# Binding an exposed strand of translation initiation factor 5A

A proline projected from a loop beside an exposed β-strand in the target, translation initiation factor 5A from the DPANN group of archaea. Its ring offered a small nonpolar foothold to a 63-residue minibinder.

Target sequence: MEVERKELKELKPGKLVVIDGEPCRVVDISISKPGKHGEAKARVSAVSLFSGKKKNILGPGDMRVDVPILIRKTAQVIALMGDRAQLMDMESYETYEEDIPEDMKGKLEAGQEVEVWEILGRRLISRVR

Starting binder: MELSSIKKDENGWKYTFYFYSKKYNMPIKITLRAPTEEELIDLYFEYYYYIKENFGEFEIFVE

Computed backbone of the complex, before any changes:
Amino acid sequence: MEVERKELKELKPGKLVVIDGEPCRVVDISISKPGKHGEAKARVSAVSLFSGKKKNILGPGDMRVDVPILIRKTAQVIALMGDRAQLMDMESYETYEEDIPEDMKGKLEAGQEVEVWEILGRRLISRVR
Amino acid sequence: MELSSIKKDENGWKYTFYFYSKKYNMPIKITLRAPTEEELIDLYFEYYYYIKENFGEFEIFVE
């Protein structure tokens, strides 16, 4: 599992963070700039890329969090099978099946090239190329 | 920035705003706090330009 350690206060809207073992995209933030005697605090809300659930992290701004390493690959859609697609990695020619994300349903056709994210040992179809 | 929407309380100066992200098709909310009004305004512009650079054209709504 590949992650980078960063501080909570470094998270910005749109960035990824690991919460409860899931990669999540930051959607809400509350950031305090510290005073002379106060400690910085941050609250980050993020939405899981897989479950769609909103999750929160609250803590000191210098608290360490895991930011997942994202690998982007190109795959070709070989077949559509209901809520799943058969894909072929365009570099290795490995074939595999993956769920079609809700926001991609109705947008895929066999023969298309798609971008596939590899993140925390899982795959996610991100967009049509 | 709507300066009349900056709040001061016992914990310092606060500004809360949100915008709708076309990129992610969802609202994004940001709450900023700082010890002085000047530091809050500086922090706001840091986030304003980050958002403009990473999300493009947007409309800000103040809470």
């Amino acid at each position: 599992m590949e992650v980078e350690r960063k501080e909570l206060k470094e998270l910005k809207p749109g960035k990824l963070v690991v919460i409860d073992g899931e990669p999540c995209r930051v959607v809400d933030i509350s950031i305090s700039k510290p005073g002379k005697h106060g400690e910085a605090k941050a609250r980050v809300s993020a939405v899981s890329l897989f479950s769609g659930k909103k999750k929160n992290i609250l803590g000191p701004g210098d608290m360490r969090v895991d930011v997942p390493i994202l690998i982007r690959k190109t795959a070709q859609v070989i077949a559509l099978m209901g809520d799943r697609a058969q894909l072929m990695d365009m570099e290795s020619y490995e074939t595999y099946e993956e769920d079609i994300p809700e926001d991609m349903k109705g947008k895929l056709e066999a023969g298309q090239e798609v971008e596939v994210w590899e993140i925390l040992g899982r795959r996610l179809i991100s967009r049509v190329r | 920035m709507e300066l009349s929407s900056i709040k001061k309380d016992e914990n310092g100066w606060k500004y809360t705003f949100y915008f709708y992200s076309k990129k992610y098709n969802m609202p994004i909310k940001i709450t900023l706090r700082a010890p002085t009004e000047e530091e809050l305004i500086d922090l706001y512009f840091e986030y304003y330009y980050y958002i403009k650079e990473n999300f493009g054209e947007f409309e800000i709504f103040v809470e």

All structures, and all gains, losses and neutral effects described here, were computed rather than measured.

The binder's second strand paired with the target's strand, using the backbones of Lys29, Thr31 and Arg33 to hydrogen-bond with target Val27, Ile29, Ile31 and Lys33. Alongside, binder Ile28, Ile30, Tyr50 and Phe55 gathered around the proline, Pro13. Each variant was made from the running best, initially the starting binder, and compared with it.

## The proline and the start of the paired strand

The substitution I28M replaced a strand isoleucine that lay against target Pro13 and Val27. The variant was predicted to bind more tightly and became the running best. Methionine kept both contacts, while binder Phe19, Met26 and Leu43 reached target Pro13, Val47 and Lys33, respectively, and binder Tyr50 stopped packing against Pro13. A flexible, unbranched side chain may have let the surfaces settle together.

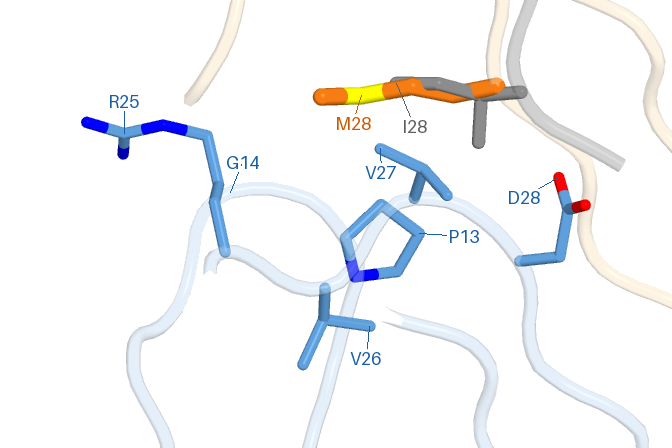
I28M is shown near target Pro13 and Val27, with the old side chain gray, the new one orange and target residues blue. Only one of the repeated predictions is pictured each time, with dashes for its possible hydrogen bonds; some don't hold up in repeat predictions, and the text doesn't count them.

M26Y/P35S changed a strand methionine touching target Val27 and Val47 and a loop proline touching target Lys33. In silico, the pair lowered affinity. Tyr26 retained the valine contacts, but Ser35 only grazed target Gly35, and binder Leu43 lost Lys33. A new salt bridge from binder Glu46 to target Lys12 apparently could not compensate. Either substitution could have been responsible.

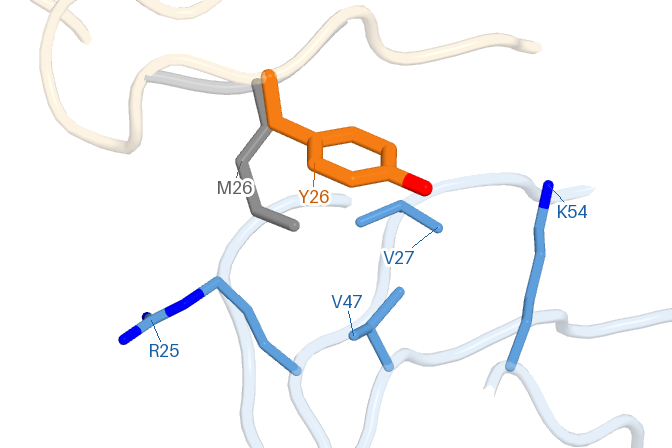
M26Y is shown with target Arg25, Val27, Val47 and Lys54.

F19G/Y24F altered a first-strand phenylalanine resting on target Pro13 and a loop tyrosine that touched target Gly14 and hydrogen-bonded to Arg25. The modelled variant bound far worse. Phe24 preserved the packing without the hydrogen bond, and Gly19 made no lasting contact. The missing hydroxyl, a fold loosened by glycine, or both could explain the decline.

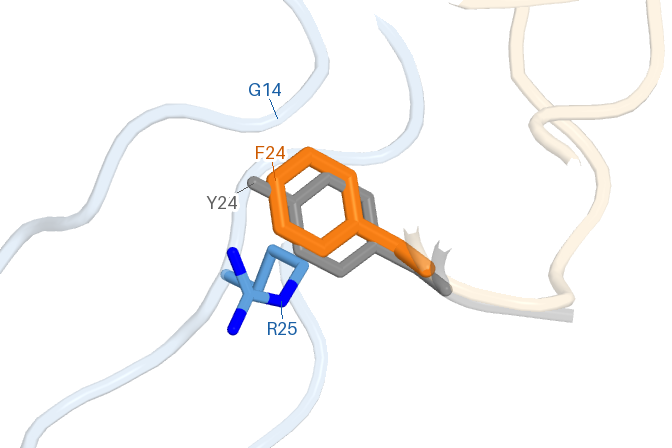
Y24F is shown beside target Gly14 and Arg25.

P27Y replaced a strand proline that scarcely reached target Val27. Its predicted effect was to reduce binding. Tyrosine engaged Val27 no further. Elsewhere, binder Met26 lost target Val47, while binder Glu46 and Tyr50 gained contacts with target Lys12 and Pro13. These mixed changes offered no clear explanation.

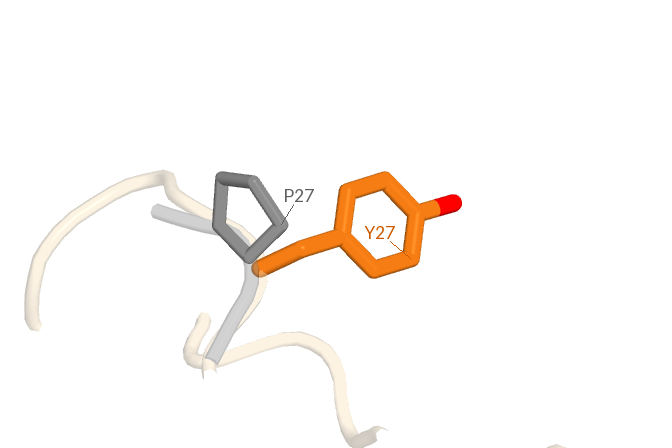
P27Y is shown with no target residue near enough to draw.

## The helix and the middle of the strand

L32Q/Y50I changed a strand leucine that brushed target Ile31 and a helix tyrosine that lay against target Lys12 and Lys15 and hydrogen-bonded to the Pro13 backbone. The pair was expected to weaken the complex greatly. No reliable bound arrangement emerged. Isoleucine could not supply that hydrogen bond, and polar glutamine may have disturbed the binder's core, but their effects were not separated.

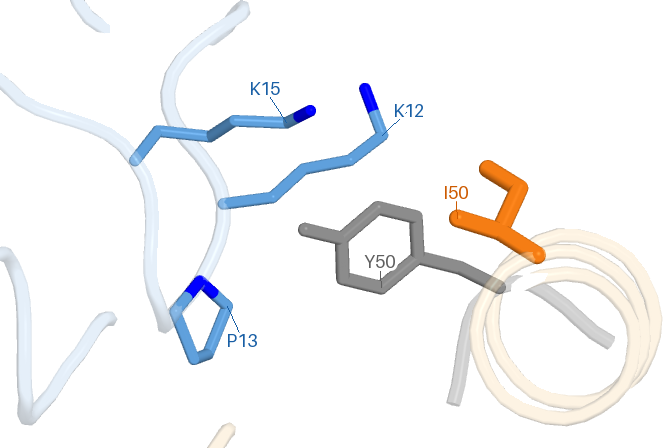
Y50I is shown with target Lys12, Pro13 and Lys15.

I30Y/R33I altered two strand residues: Ile30 touched target Pro13 and Ile29, while Arg33 paired with the target backbone and touched its Ser32. Against the running best, predicted binding was far weaker. The binder could not be placed with confidence. Tyrosine may have crowded the proline, although losing arginine could also have mattered.

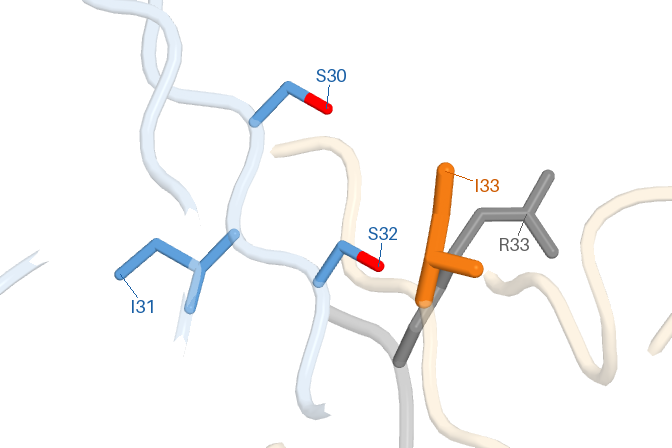
R33I is shown opposite target Ser30, Ile31 and Ser32.

E39R/Y50F changed a helix glutamate at the fringe of target Lys33 and the tyrosine bonded to target Pro13. The variant was predicted to bind much less tightly. Phe50 kept target Lys12 but lost Lys15 and the hydrogen bond, while Arg39 skimmed target Pro34, Gly35 and Lys36. Both the lost hydroxyl and a positive charge near lysines were plausible costs.

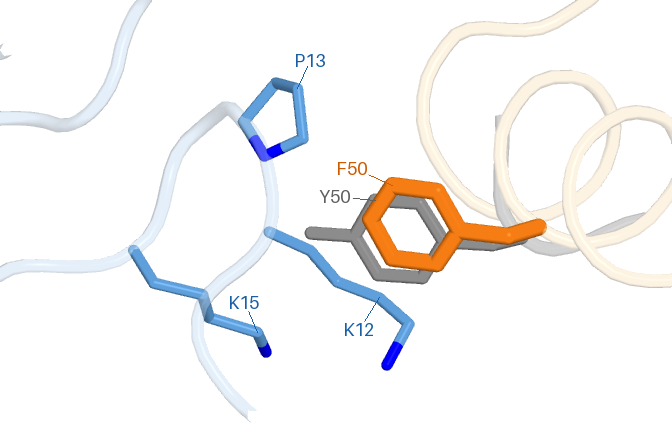
Y50F is shown beside target Lys12, Pro13 and Lys15.

I30Y/R33Y again replaced the isoleucine against target Pro13 and Ile29 and the arginine against target Ser32. Computed affinity fell sharply, and the binding geometry was uncertain. The shared I30Y made crowding a reasonable suspicion, but both variants containing it also lacked Arg33.

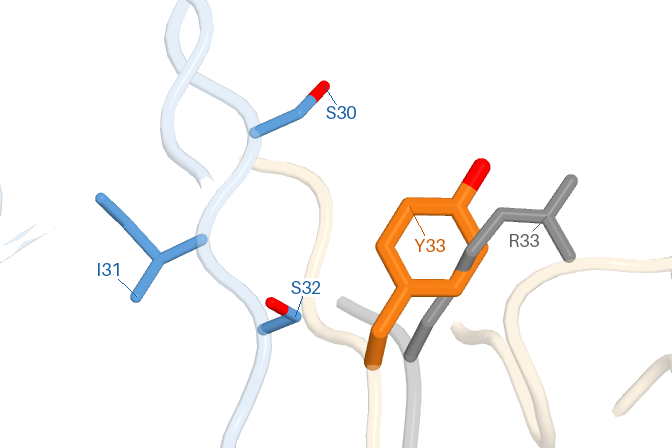
R33Y is shown opposite target Ser30, Ile31 and Ser32.

## Polar side chains and the periphery

K29R replaced a strand lysine that paired with target Val27 and Ile29 and contacted Asp28. The modelled variant bound about the same and was not retained. Arginine preserved the pairing and formed a salt bridge with Asp28, but also approached target Arg43. Attraction and repulsion may have cancelled.

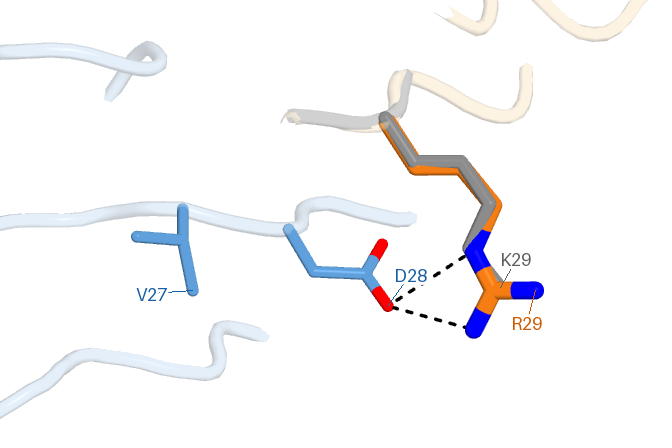
K29R is shown with target Val27 and Asp28.

T31Q changed the threonine that paired with target Ile29 and Ile31 and rested on Ser30. Its predicted effect was to leave binding as it was, so threonine stayed. Glutamine added a hydrogen bond to Ser30, while binder Met26 lost target Val47. The new bond probably offered little over those the same groups could make with water.

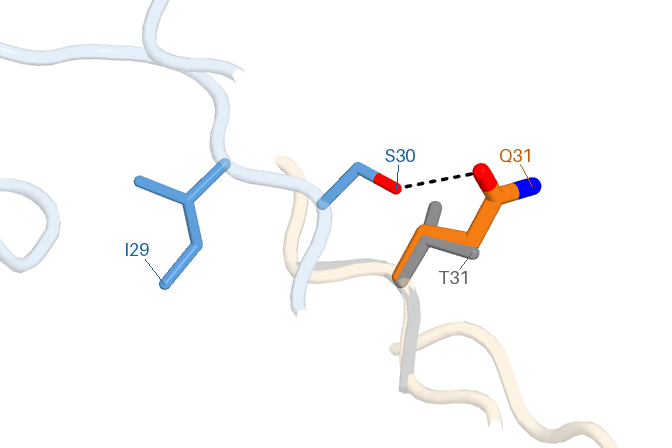
T31Q is shown with target Ile29 and Ser30.

E39R alone reversed the charge of the helix residue that grazed target Lys33. It was expected to weaken the complex. Arginine made only marginal contact with target Pro34, in a lysine-rich loop that probably suited a negative neighbour better. The decline was smaller than with E39R/Y50F, suggesting that Y50F had carried its own cost.

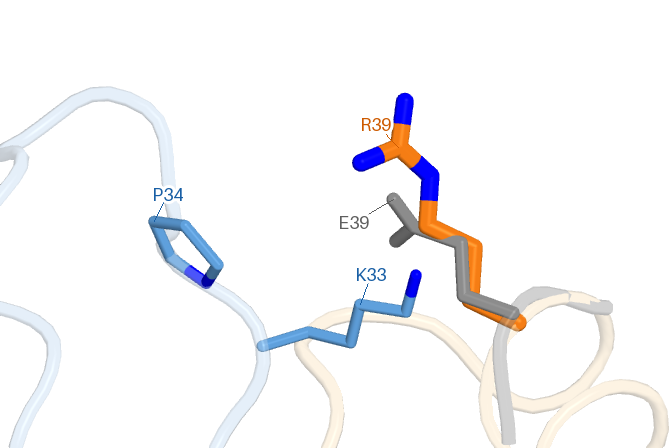
E39R is shown near target Lys33 and Pro34.

E2D shortened a glutamate near the binder's amino terminus that had no persistent target contact. Against the running best, predicted binding was stronger, and E2D was carried forward with I28M. Aspartate also stayed clear of the target. Binder Met26 lost target Val47, and binder Lys29 lost its backbone hydrogen bond to target Asp28. The contacts did not explain the gain.

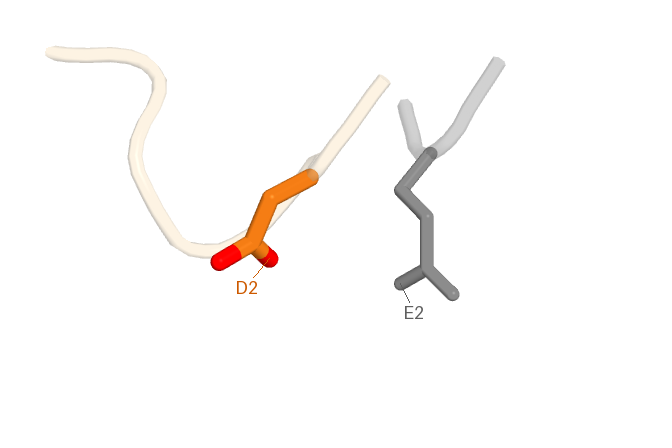
E2D is shown with no target residue close enough to appear.

## The flanks of the paired strand

Y24D/M26E placed acids where tyrosine had engaged target Gly14 and Arg25 and methionine had touched target Val27. The variant was predicted to bind far less tightly. No dependable complex was obtained. Short aspartate may have failed to replace the ring's packing, or the neighbouring acids may have repelled each other.

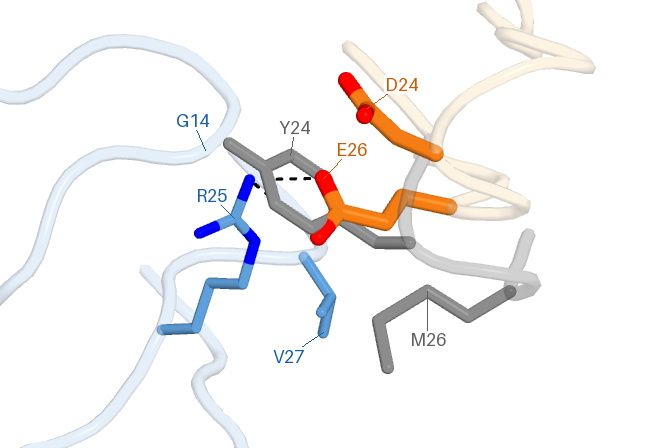
Y24D and M26E are shown with target Gly14, Arg25 and Val27.

Y47W enlarged a helix residue lying against target Lys12 and Ile29. In silico, it lowered affinity. Tryptophan kept those contacts and reached target Pro13, but binder Ile30 lost target Ile29, and binder Tyr50 lost both target Lys15 and its hydrogen bond to Pro13. The larger ring apparently displaced useful neighbours.

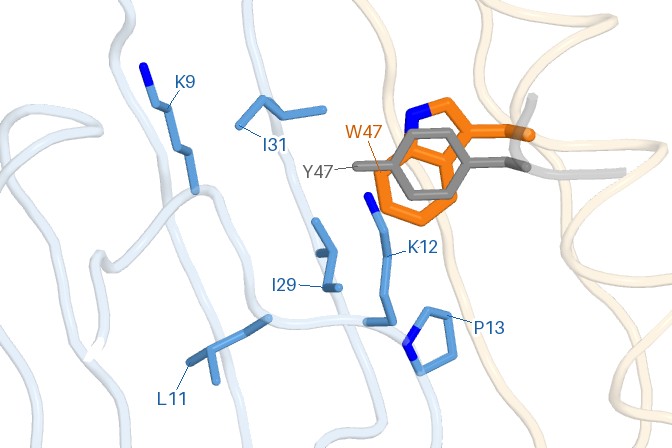
Y47W is shown among target Lys12, Pro13, Ile29 and Ile31.

T31K/P35Y changed the paired threonine beside target Ser30 and the proline against target Lys33, Pro34 and Gly35. The modelled variant bound worse. Lys31 maintained the pairing, while Tyr35 formed a backbone hydrogen bond with target Lys33 and shifted its packing to Gly35 and Lys36. Added positive charge or lost proline rigidity might have outweighed the new contacts.

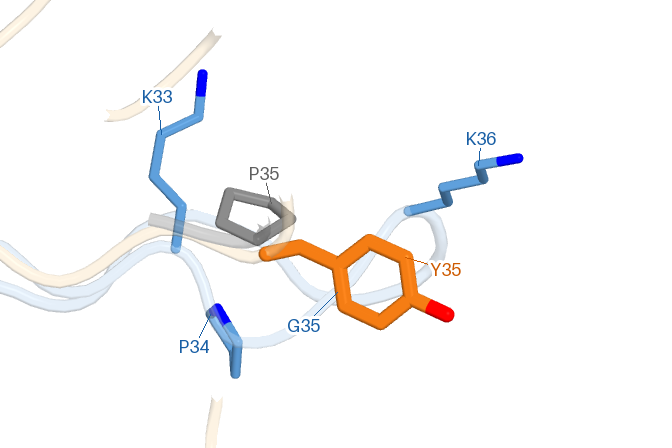
P35Y is shown along target Lys33, Pro34, Gly35 and Lys36.

M26E alone replaced the methionine on target Val27. It was predicted to leave binding unchanged and was not kept. Glutamate still lay against the valine, presumably through its methylene groups. This implicated Y24D, alone or in combination, in the decline of Y24D/M26E.

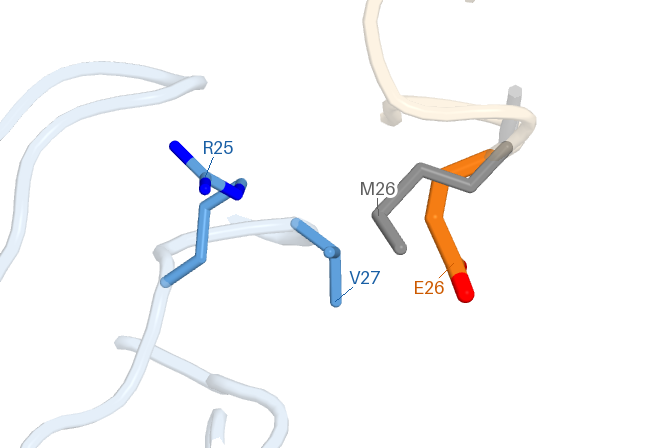
M26E is shown beside target Arg25 and Val27.

M26K gave the same Val27-contacting position a positive charge. It was expected to weaken the complex greatly. Lysine held no stable target contact, and binder Ile30 and Tyr47 both lost target Ile29. Since glutamate was tolerated, the sign of the charge probably mattered, perhaps through repulsion from target Arg25.

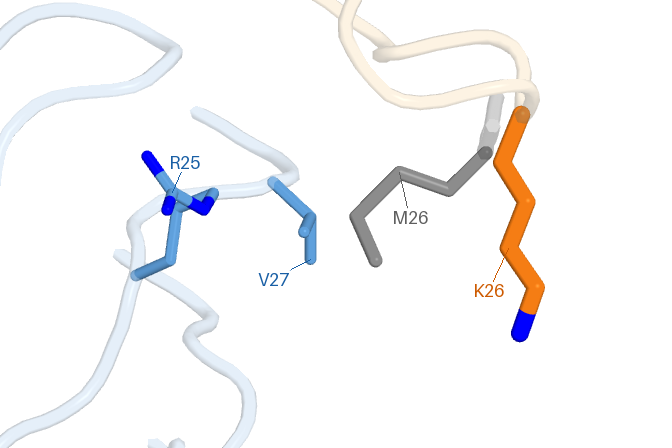
M26K is shown beside target Arg25 and Val27.

A34V enlarged an alanine at the strand's end that lightly touched target Lys33. Against the running best, predicted binding was weaker. Valine added no contact, while binder Pro35 lost target Pro34 and binder Tyr47 lost target Ile29. Its branching may have nudged the binder out of position.

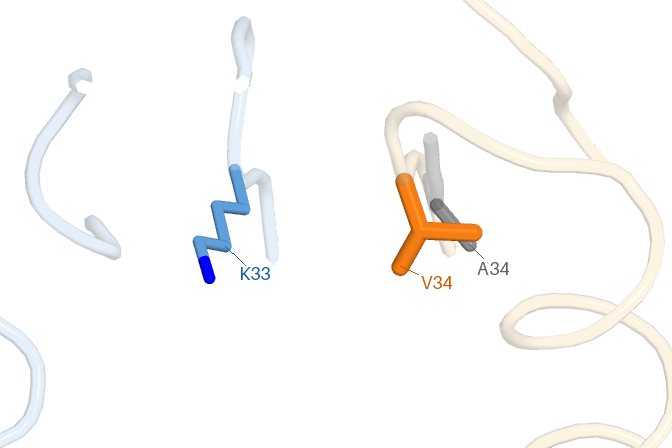
A34V is shown near target Lys33.

K29R/L43W changed the paired lysine beside target Asp28 and a helix leucine that only just reached target Lys33. The variant was predicted to bind more tightly and became the running best. Arg29 kept the lysine's contacts, whereas Trp43 spread across target Ile31, Ser32 and Lys33. Binder Met28 took over target Gly14 from Tyr24, and binder Pro35 and Tyr47 lost target Pro34 and Lys12, respectively. Because K29R alone had been neutral in an earlier background, the broad indole ring probably supplied the gain.

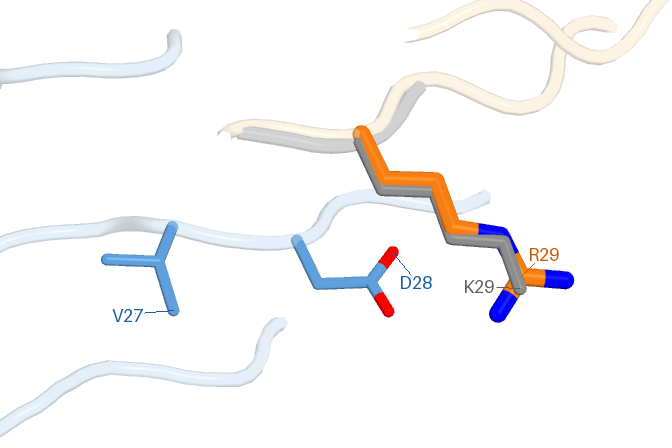
K29R is shown opposite target Val27 and Asp28.

## The interface as a whole

The best design overall carried E2D/I28M/K29R/L43W. It was predicted to bind far better than the starting binder, with a confidently modelled interface.

Final binder: MDLSSIKKDENGWKYTFYFYSKKYNMPMRITLRAPTEEELIDWYFEYYYYIKENFGEFEIFVE

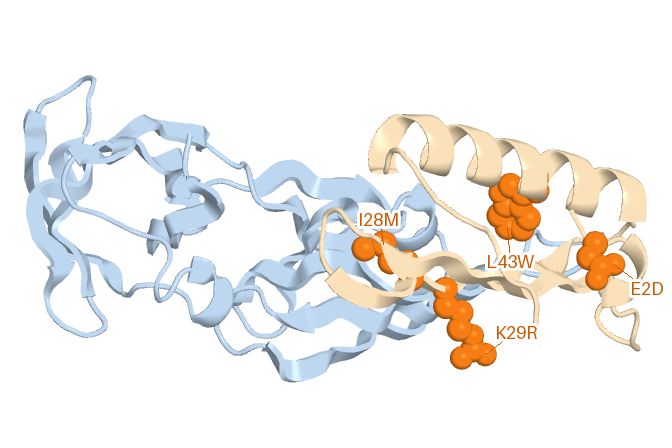
The final complex is shown with the target pale blue, the binder pale orange and the substituted side chains as orange spheres.

The predictions favored a binder that paired with the target's strand through backbone positions 29, 31 and 33, with some freedom among polar side chains at 29 and 31. Around target Pro13, they favored a nonpolar cluster of binder Met28, Ile30, Tyr47 and Phe55. Binder positions 24 and 50 appeared to need tyrosine's combination of packing and hydrogen bonding, position 43 a broad aromatic ring, and position 26 a methionine or glutamate against target Val27. The preference for binder Asp2 remained unexplained.

The predictions disfavored positive charge at binder positions 26 and 39, near basic target residues, and extra bulk at 27, 34 and 47. Replacing binder Phe19, Ile30, Leu32, Arg33 or Pro35 also looked risky, although that evidence came only from paired substitutions. Added bulk appeared most useful where it reached open target surface while preserving the strand pairing and the tyrosine hydrogen bonds.